# Mutating a minibinder against a DUF1905 domain

Target, a DUF1905 domain-containing protein from Actinomycetota: MSAVYSFDSELWEWTSKTSWFFLDVPESDADDIEERFGRSAAGFGSVRVEVTIGSSTWQTSIFPSKEKETYVLPVKKAIRTAEQLVAGSVARVELTVIID

Starting binder, 94 residues: DEEFDEDDDELEEIIAIVIGILMYFKERIAKNADGGEDVDELVSAMADEIVEEVSSNGNPSDVLEIISKVIKKYIKDPEIAQELLNRIKSIIQN

Structure prediction before any mutation:
């Protein structure tokens, strides 16, 4: 059974020598994902997902964040370039959990 | 920089996964840090070193060895280091 979540989230930047970019899954969706899939076969807290933003669809993993009490979704450079996203951009996300 | 003009989405994804796992374990990592006050700098240093070593190599088969070396360099508690490595291996091998 797959589950689909749709939400808006603001892209934020985590910077060291290289910048990394993430979206937060809203707390209500994150709670539902954790309840339904948090003990998946992977067994380590991350959840494999298919993500659509604009015209881009790709697969990645989301990771729990205790500080934010949610999941964080990394957004790779190819997607940011294709969808013209920068820190502060609000993206409409469609997220589908991949069950294996 | 090598003259391969191909972006390596696989390597970028692996590094993002490692960063996510390090962020998830920040509280446990903080207990391991000397002085104990800036876990964000420790995570940044590990991420930067992994990126530098992966960028200079570019071979996916060496990525786990690079990650292991960097984590063991910065995480002195062997139980925490091994737990991080186990989680990273589990994700990357799937």

The site centered on the target's strands, which presented Trp14, Trp20, Phe22 and Phe63. Nearby loops contributed Phe44 and polar residues including Ser16, Lys17, Glu67 and Lys76. The binder met this surface mainly with its first two helices, with some help from the fourth. All structures and binding effects here were computed, not measured.

Each step mutated the incumbent, the best design up to that point.

## Step 1. Position 19

Isoleucine 19 to alanine was predicted to be unfavorable to binding. In the binder's first helix, Ile19 had rested against the target's Trp14 and Trp20. The mutant could not be placed on the target with confidence, perhaps because a lone methyl group was too small to cover those rings. Ile19 stayed.

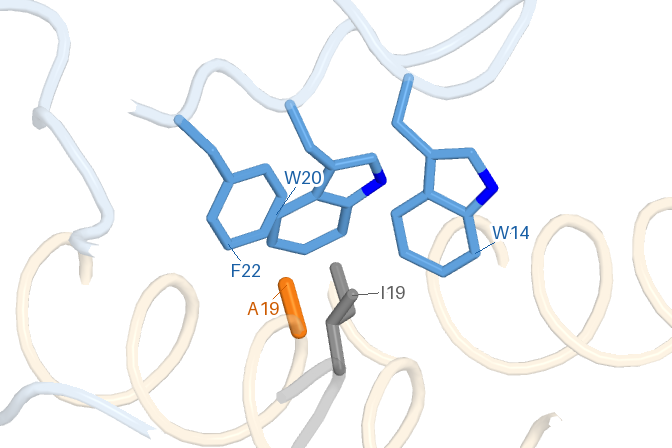
Isoleucine 19 to alanine beside Trp14, Trp20 and Phe22, with the old side chain gray, the new one orange and target residues blue. Here and below, any dashes link polar atoms that lie close in one sampled model; a bond that most other predictions lack is treated as absent in the text.

## Step 2. Position 43

With valine 43 mutated to isoleucine, predicted binding was enhanced. Both side chains reached from the second helix to the target's Trp14. The extra carbon may have fitted the ring better in this background, though the contacts showed no difference. The mutant became the incumbent.

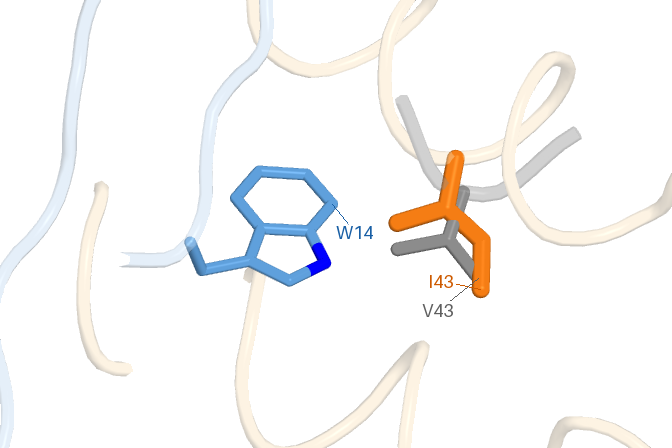
Valine 43 to isoleucine beside the target's Trp14.

## Step 3. Position 25

Carrying phenylalanine 25 to leucine, the binder was expected to attach less firmly. Phe25, in the first helix, had lain against the target's Phe44, whereas leucine made no lasting contact. The longer aromatic side chain was probably needed to reach that loop, and it was retained.

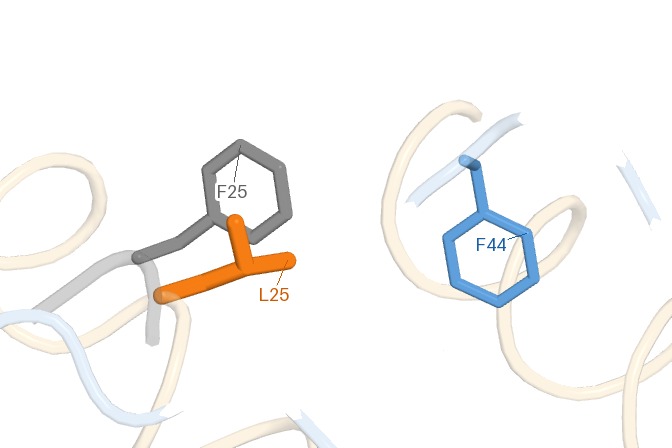
Phenylalanine 25 to leucine near the target's Phe44.

## Step 4. Positions 17 and 44

Isoleucine 17 to threonine and serine 44 to lysine were evaluated together, and this binder was predicted to bind more strongly than the incumbent. In the first helix, Thr17 met the target's Phe63, which Ile17 had no longer been touching steadily. In the second, Lys44 kept serine's contacts with the target's Trp14 and Ser16 and also lay along Thr15, hydrogen bonding to its backbone. Lysine suits such a spot, having a long nonpolar stem and a hydrogen-bond donor at its tip. Neither mutation was tested alone, so the credit could not be divided. Both were carried forward.

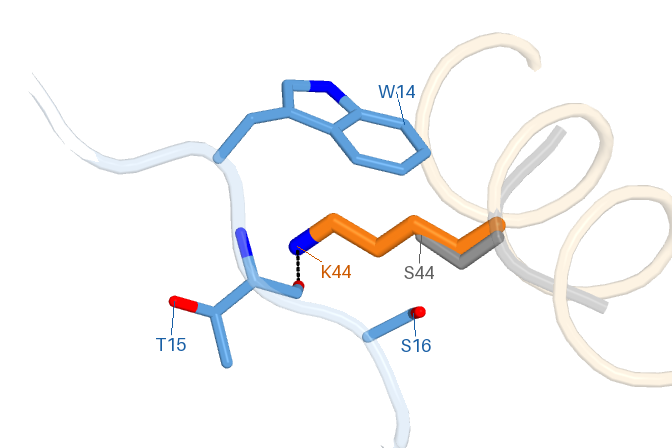
Serine 44 to lysine beside the target's Trp14, Thr15 and Ser16.

## Step 5. Position 20

Glycine 20 to alanine, placed in the incumbent, appeared favorable to modelled binding. Glycine had made no consistent contact, while the new methyl group touched the target's Phe63. Alanine also favors a helix more than glycine does, so both effects may have helped. The binder's Lys44 stopped nestling against the target's Thr15, but the mutant still became the incumbent.

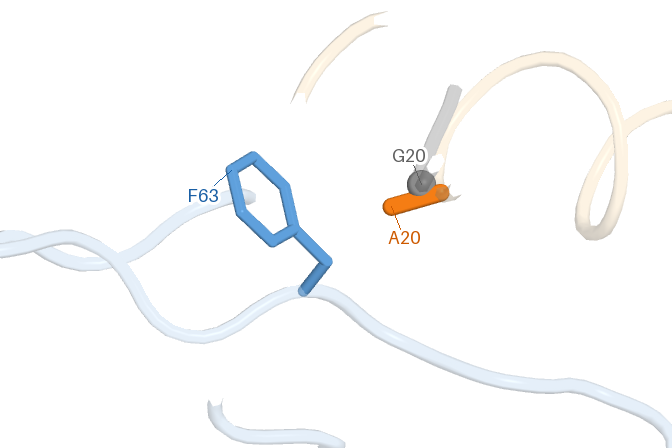
Glycine 20 to alanine beside the target's Phe63.

## Step 6. Position 43

With isoleucine 43 returned to valine, predicted binding was preserved. Either residue touched the target's Trp14. The advantage seen in step 2 did not recur, suggesting that it was marginal or depended on the surrounding sequence. The incumbent kept Ile43.

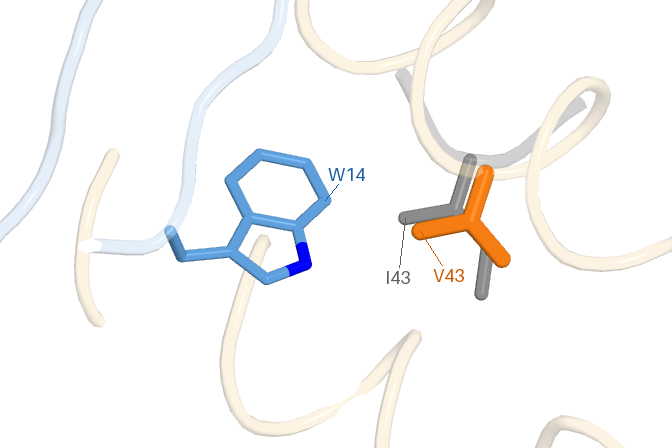
Isoleucine 43 to valine beside the target's Trp14.

## Step 7. Position 9

Carrying aspartate 9 to phenylalanine, the binder was expected to hold the target less firmly. Asp9, early in the first helix, had formed a salt bridge with the target's Lys76, which phenylalanine only grazed. The mutation apparently gave up a charge pair without finding a hydrophobic partner, and it was discarded.

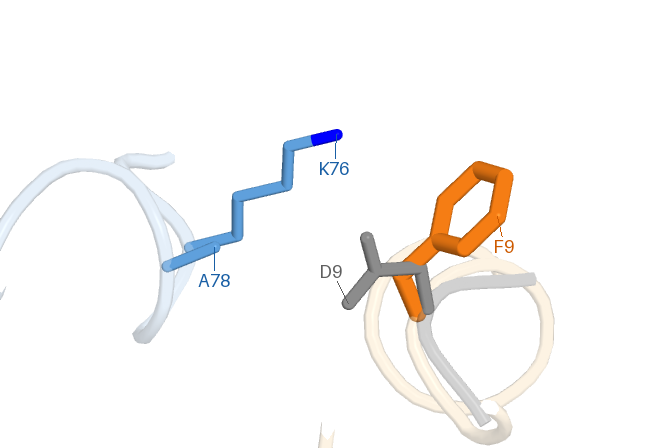
Aspartate 9 to phenylalanine near the target's Lys76 and Ala78.

## Step 8. Position 94

Asparagine 94 to glutamine gave a binder predicted to bind about as strongly as the incumbent. Neither amide engaged the target from the binder's C-terminal end, so there was little to gain or lose. Asn94 stayed.

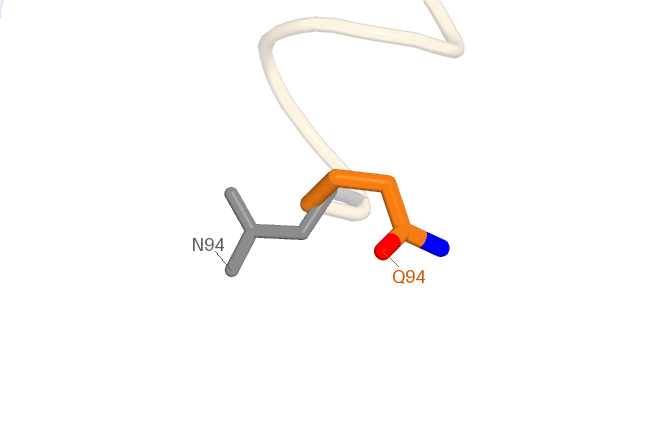
Asparagine 94 to glutamine, with no target residue close enough to be drawn.

## Step 9. Position 87

Arginine 87 to serine seemed inconsequential for predicted binding. From the fourth helix, Arg87 had touched the target's Ala42 and hydrogen bonded to its backbone. Serine touched the target's Phe44 instead. The hydrogen bond thus looked dispensable or replaceable, although the incumbent kept arginine.

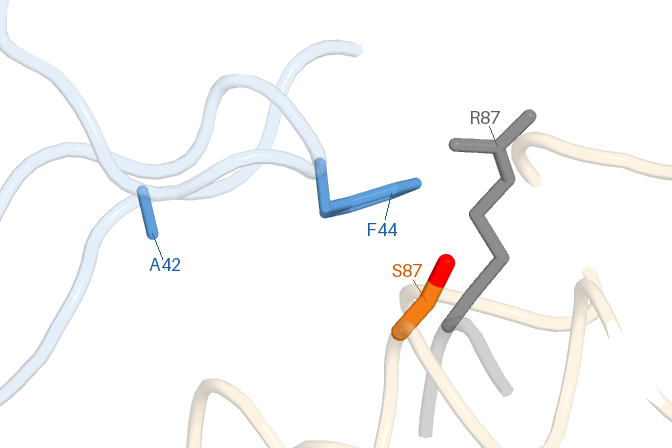
Arginine 87 to serine near the target's Ala42 and Phe44.

## Step 10. Position 21

With isoleucine 21 mutated to methionine, computed binding was maintained. Both hydrophobic side chains reached the target's Phe44 from the first helix, which suggested some freedom of shape here. A salt bridge also appeared between the binder's Asp5 and the target's Lys77, with no net benefit. Ile21 stayed.

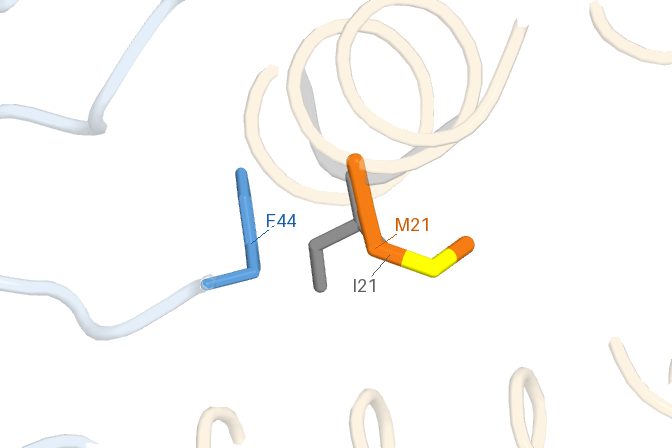
Isoleucine 21 to methionine beside the target's Phe44.

## Step 11. Positions 43 and 87

Carrying isoleucine 43 to valine and arginine 87 to aspartate, the binder was expected to attach less firmly. Val43 still met the target's Trp14, while Asp87 traded arginine's contacts at the target's Ala42 for one with Phe44. Valine alone had been neutral in this same incumbent, pointing to aspartate or the combination. Since serine had lost the same hydrogen bond harmlessly, a negative charge beside backbone carbonyls and an aromatic ring was the likelier problem. Neither mutation was kept.

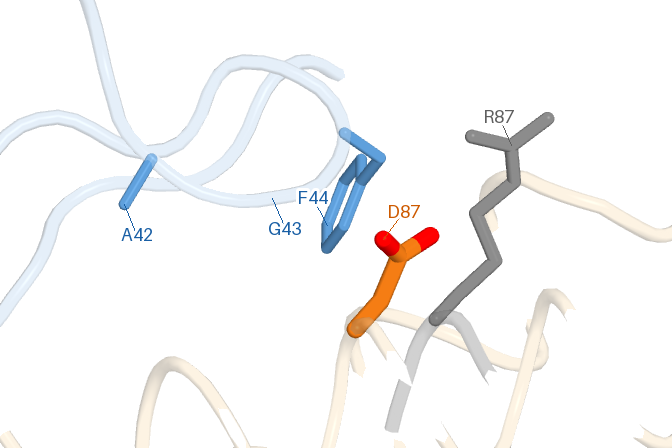
Arginine 87 to aspartate near the target's Ala42, Gly43 and Phe44.

## Step 12. Positions 23 and 26

Methionine 23 to valine and lysine 26 to histidine, evaluated together, were predicted to bind far more weakly than the incumbent. Met23 had spanned the target's Trp14 and Phe22, but the shorter valine reached only Trp14. His26 lost lysine's salt bridge to the target's Glu67.

Contacts shifted elsewhere too. The binder's Ile21, Tyr24 and Phe25 all left the target's Phe44, while its Ala20, Tyr24 and Arg87 gained contacts with Phe22, Ser65 and Phe44, respectively. The first helix may have settled differently, though neither mutation could be singled out as the cause. Both were discarded.

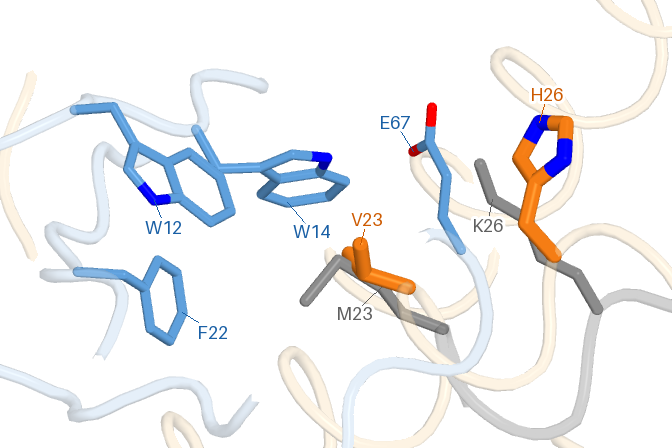
Methionine 23 to valine and lysine 26 to histidine near the target's Trp12, Trp14, Phe22 and Glu67.

## Step 13. Position 16

Alanine 16 to tyrosine, placed in the incumbent, was predicted to favor binding. Alanine, in the first helix, had touched only the target's Trp20. Tyrosine lay against Trp20, Phe22 and Pro74, and hydrogen bonded to Arg80 and the backbone of Phe21 and Val75, all on the target. Its ring apparently filled a hydrophobic recess while its hydroxyl found polar partners. The binder's Val51 also regained contact with Trp20, and this design became the incumbent.

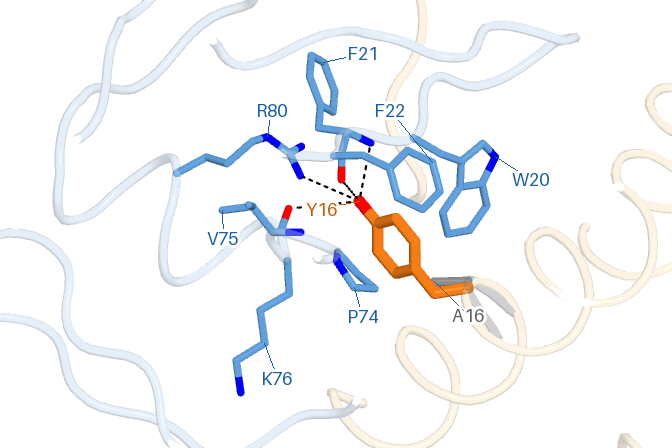
Alanine 16 to tyrosine among the target's Trp20, Phe21, Phe22, Pro74, Val75, Lys76 and Arg80.

## Step 14. Position 13

With glutamate 13 mutated to aspartate, predicted binding was preserved. Glu13, in the first helix, had formed a salt bridge with the target's Lys76, which the shorter acid scarcely reached. The binder's Asp9 also paired with that lysine and may have made this bridge redundant. Glu13 stayed.

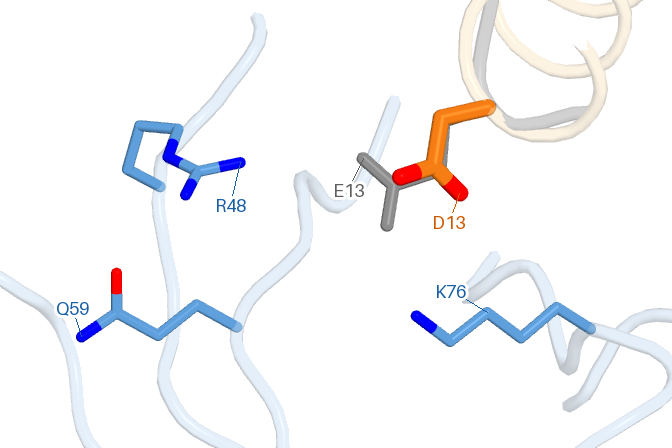
Glutamate 13 to aspartate near the target's Arg48, Gln59 and Lys76.

## Step 15. Position 16

Carrying tyrosine 16 to tryptophan, the binder was expected to attach less firmly. Tryptophan kept the target's Trp20 and Pro74 and added Phe63 and Lys76, but lost Phe22 and all of tyrosine's hydrogen bonds. Extra bulk seemed a poor substitute for a well-placed hydroxyl. Near the binder's N-terminus, Glu2 also lost a backbone hydrogen bond to the target's Ser19, and Glu3 left Phe21 and Arg80. Tyr16 was retained.

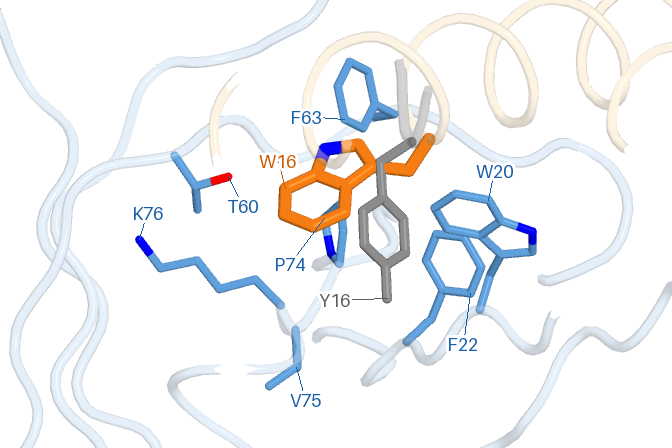
Tyrosine 16 to tryptophan among the target's Trp20, Phe22, Thr60, Phe63, Pro74, Val75 and Lys76.

## Step 16. Position 51

Valine 51 to histidine gave a binder predicted to match the incumbent's strength. Both residues touched the target's Trp20 from the second helix. The binder's Glu2 and Glu3 contacts vanished again, this time without penalty, so their loss probably did not explain step 15. Val51 stayed.

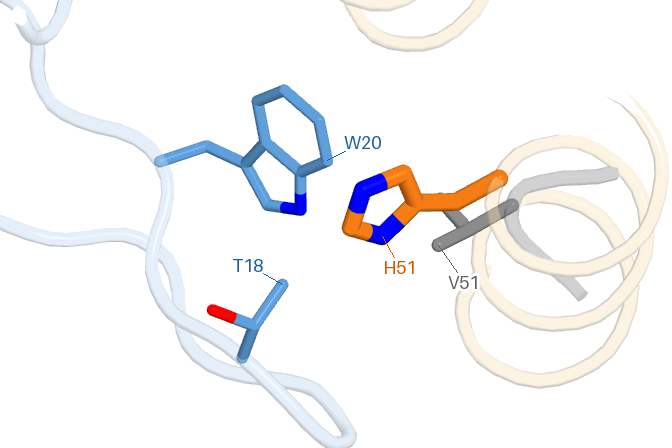
Valine 51 to histidine near the target's Thr18 and Trp20.

## Step 17. Positions 43 and 87

Isoleucine 43 to tyrosine with arginine 87 to serine appeared unfavorable to predicted binding. Tyr43 still met the target's Trp14, and Ser87 exchanged the hydrogen bond to Ala42 for contact with Phe44. The binder's Tyr16, Ile19 and Met23 gained contacts with the target's Phe21, Phe22 and Trp12, respectively, while its Glu2 and Glu3 again let go. Serine's earlier neutrality cast suspicion on the bulky tyrosine, but the background had since changed and the contacts gave no clear explanation. Neither mutation was kept.

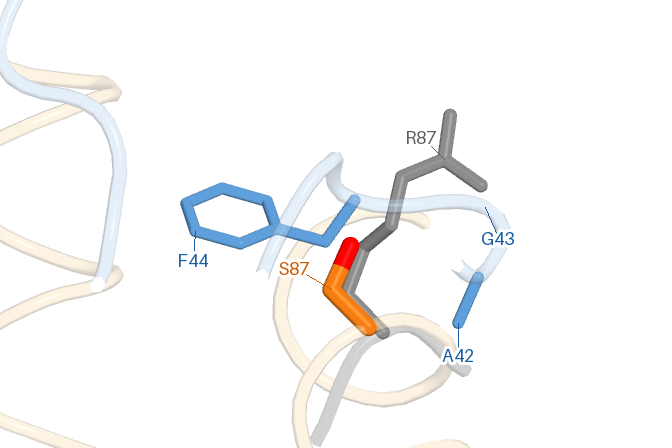
Arginine 87 to serine near the target's Ala42, Gly43 and Phe44.

## Step 18. Position 3

With glutamate 3 mutated to aspartate, computed binding was essentially unchanged. Glu3, in the N-terminal loop, had touched the target's Phe21 and formed a salt bridge with Arg80. Aspartate held neither contact, again suggesting that this tail contributed little. Glu3 stayed.

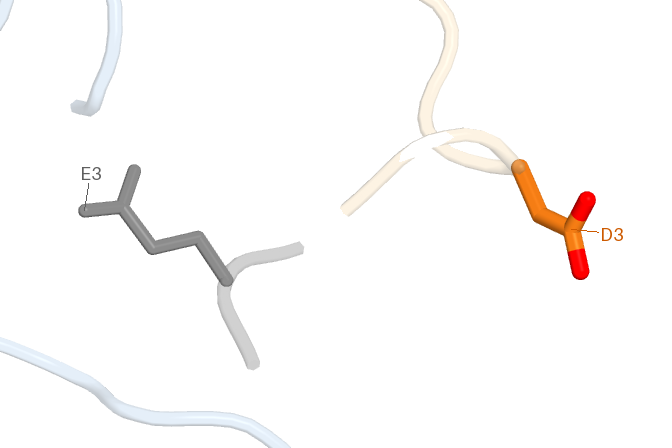
Glutamate 3 to aspartate, with the old binder laid onto the new pose and no target residue close enough to be drawn.

## The final design

The best design was the incumbent from step 13: DEEFDEDDDELEEIIYTVIAILMYFKERIAKNADGGEDVDELIKAMADEIVEEVSSNGNPSDVLEIISKVIKKYIKDPEIAQELLNRIKSIIQN

It differed from the start by Tyr16, Thr17, Ala20, Ile43 and Lys44. It was predicted to bind far better, with a confidently modelled interface.

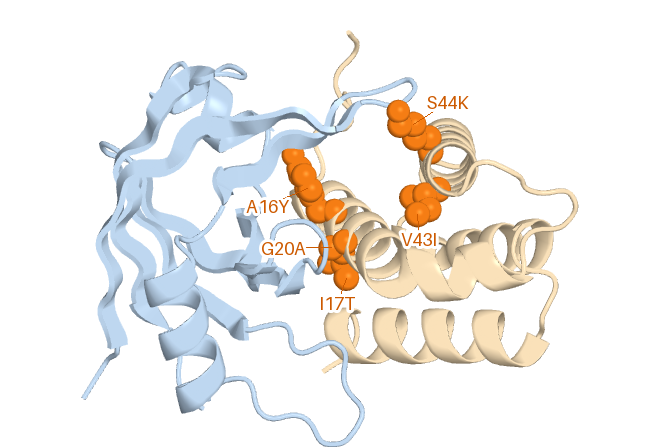
The final complex, with the target pale blue, the binder pale orange and side chains that differ from the start as orange spheres.

## What this target wants

The predictions favored a first helix fitted closely to the target's aromatic residues. On the binder, that meant tyrosine at 16 for both its ring and its hydrogen bonds, a substantial hydrophobe at 19 against Trp14 and Trp20, alanine at 20 against Phe63, and phenylalanine at 25 against Phe44. In the second helix, isoleucine or valine at 43 suited Trp14.

Around this core, the predictions favored an acid at binder position 9 for the target's Lys76. They supported Thr17 with Lys44, and Met23 with Lys26, only as pairs. Binder positions 3, 13, 21, 51 and 94 tolerated the substitutions tried, and 87 accepted serine.

They argued against shrinking residue 19, replacing Phe25 with leucine, enlarging Tyr16 to tryptophan, swapping Asp9 for an aromatic and, above all, combining Val23 with His26. Aspartate at 87 and tyrosine at 43 also looked best avoided, though each was seen only alongside another mutation.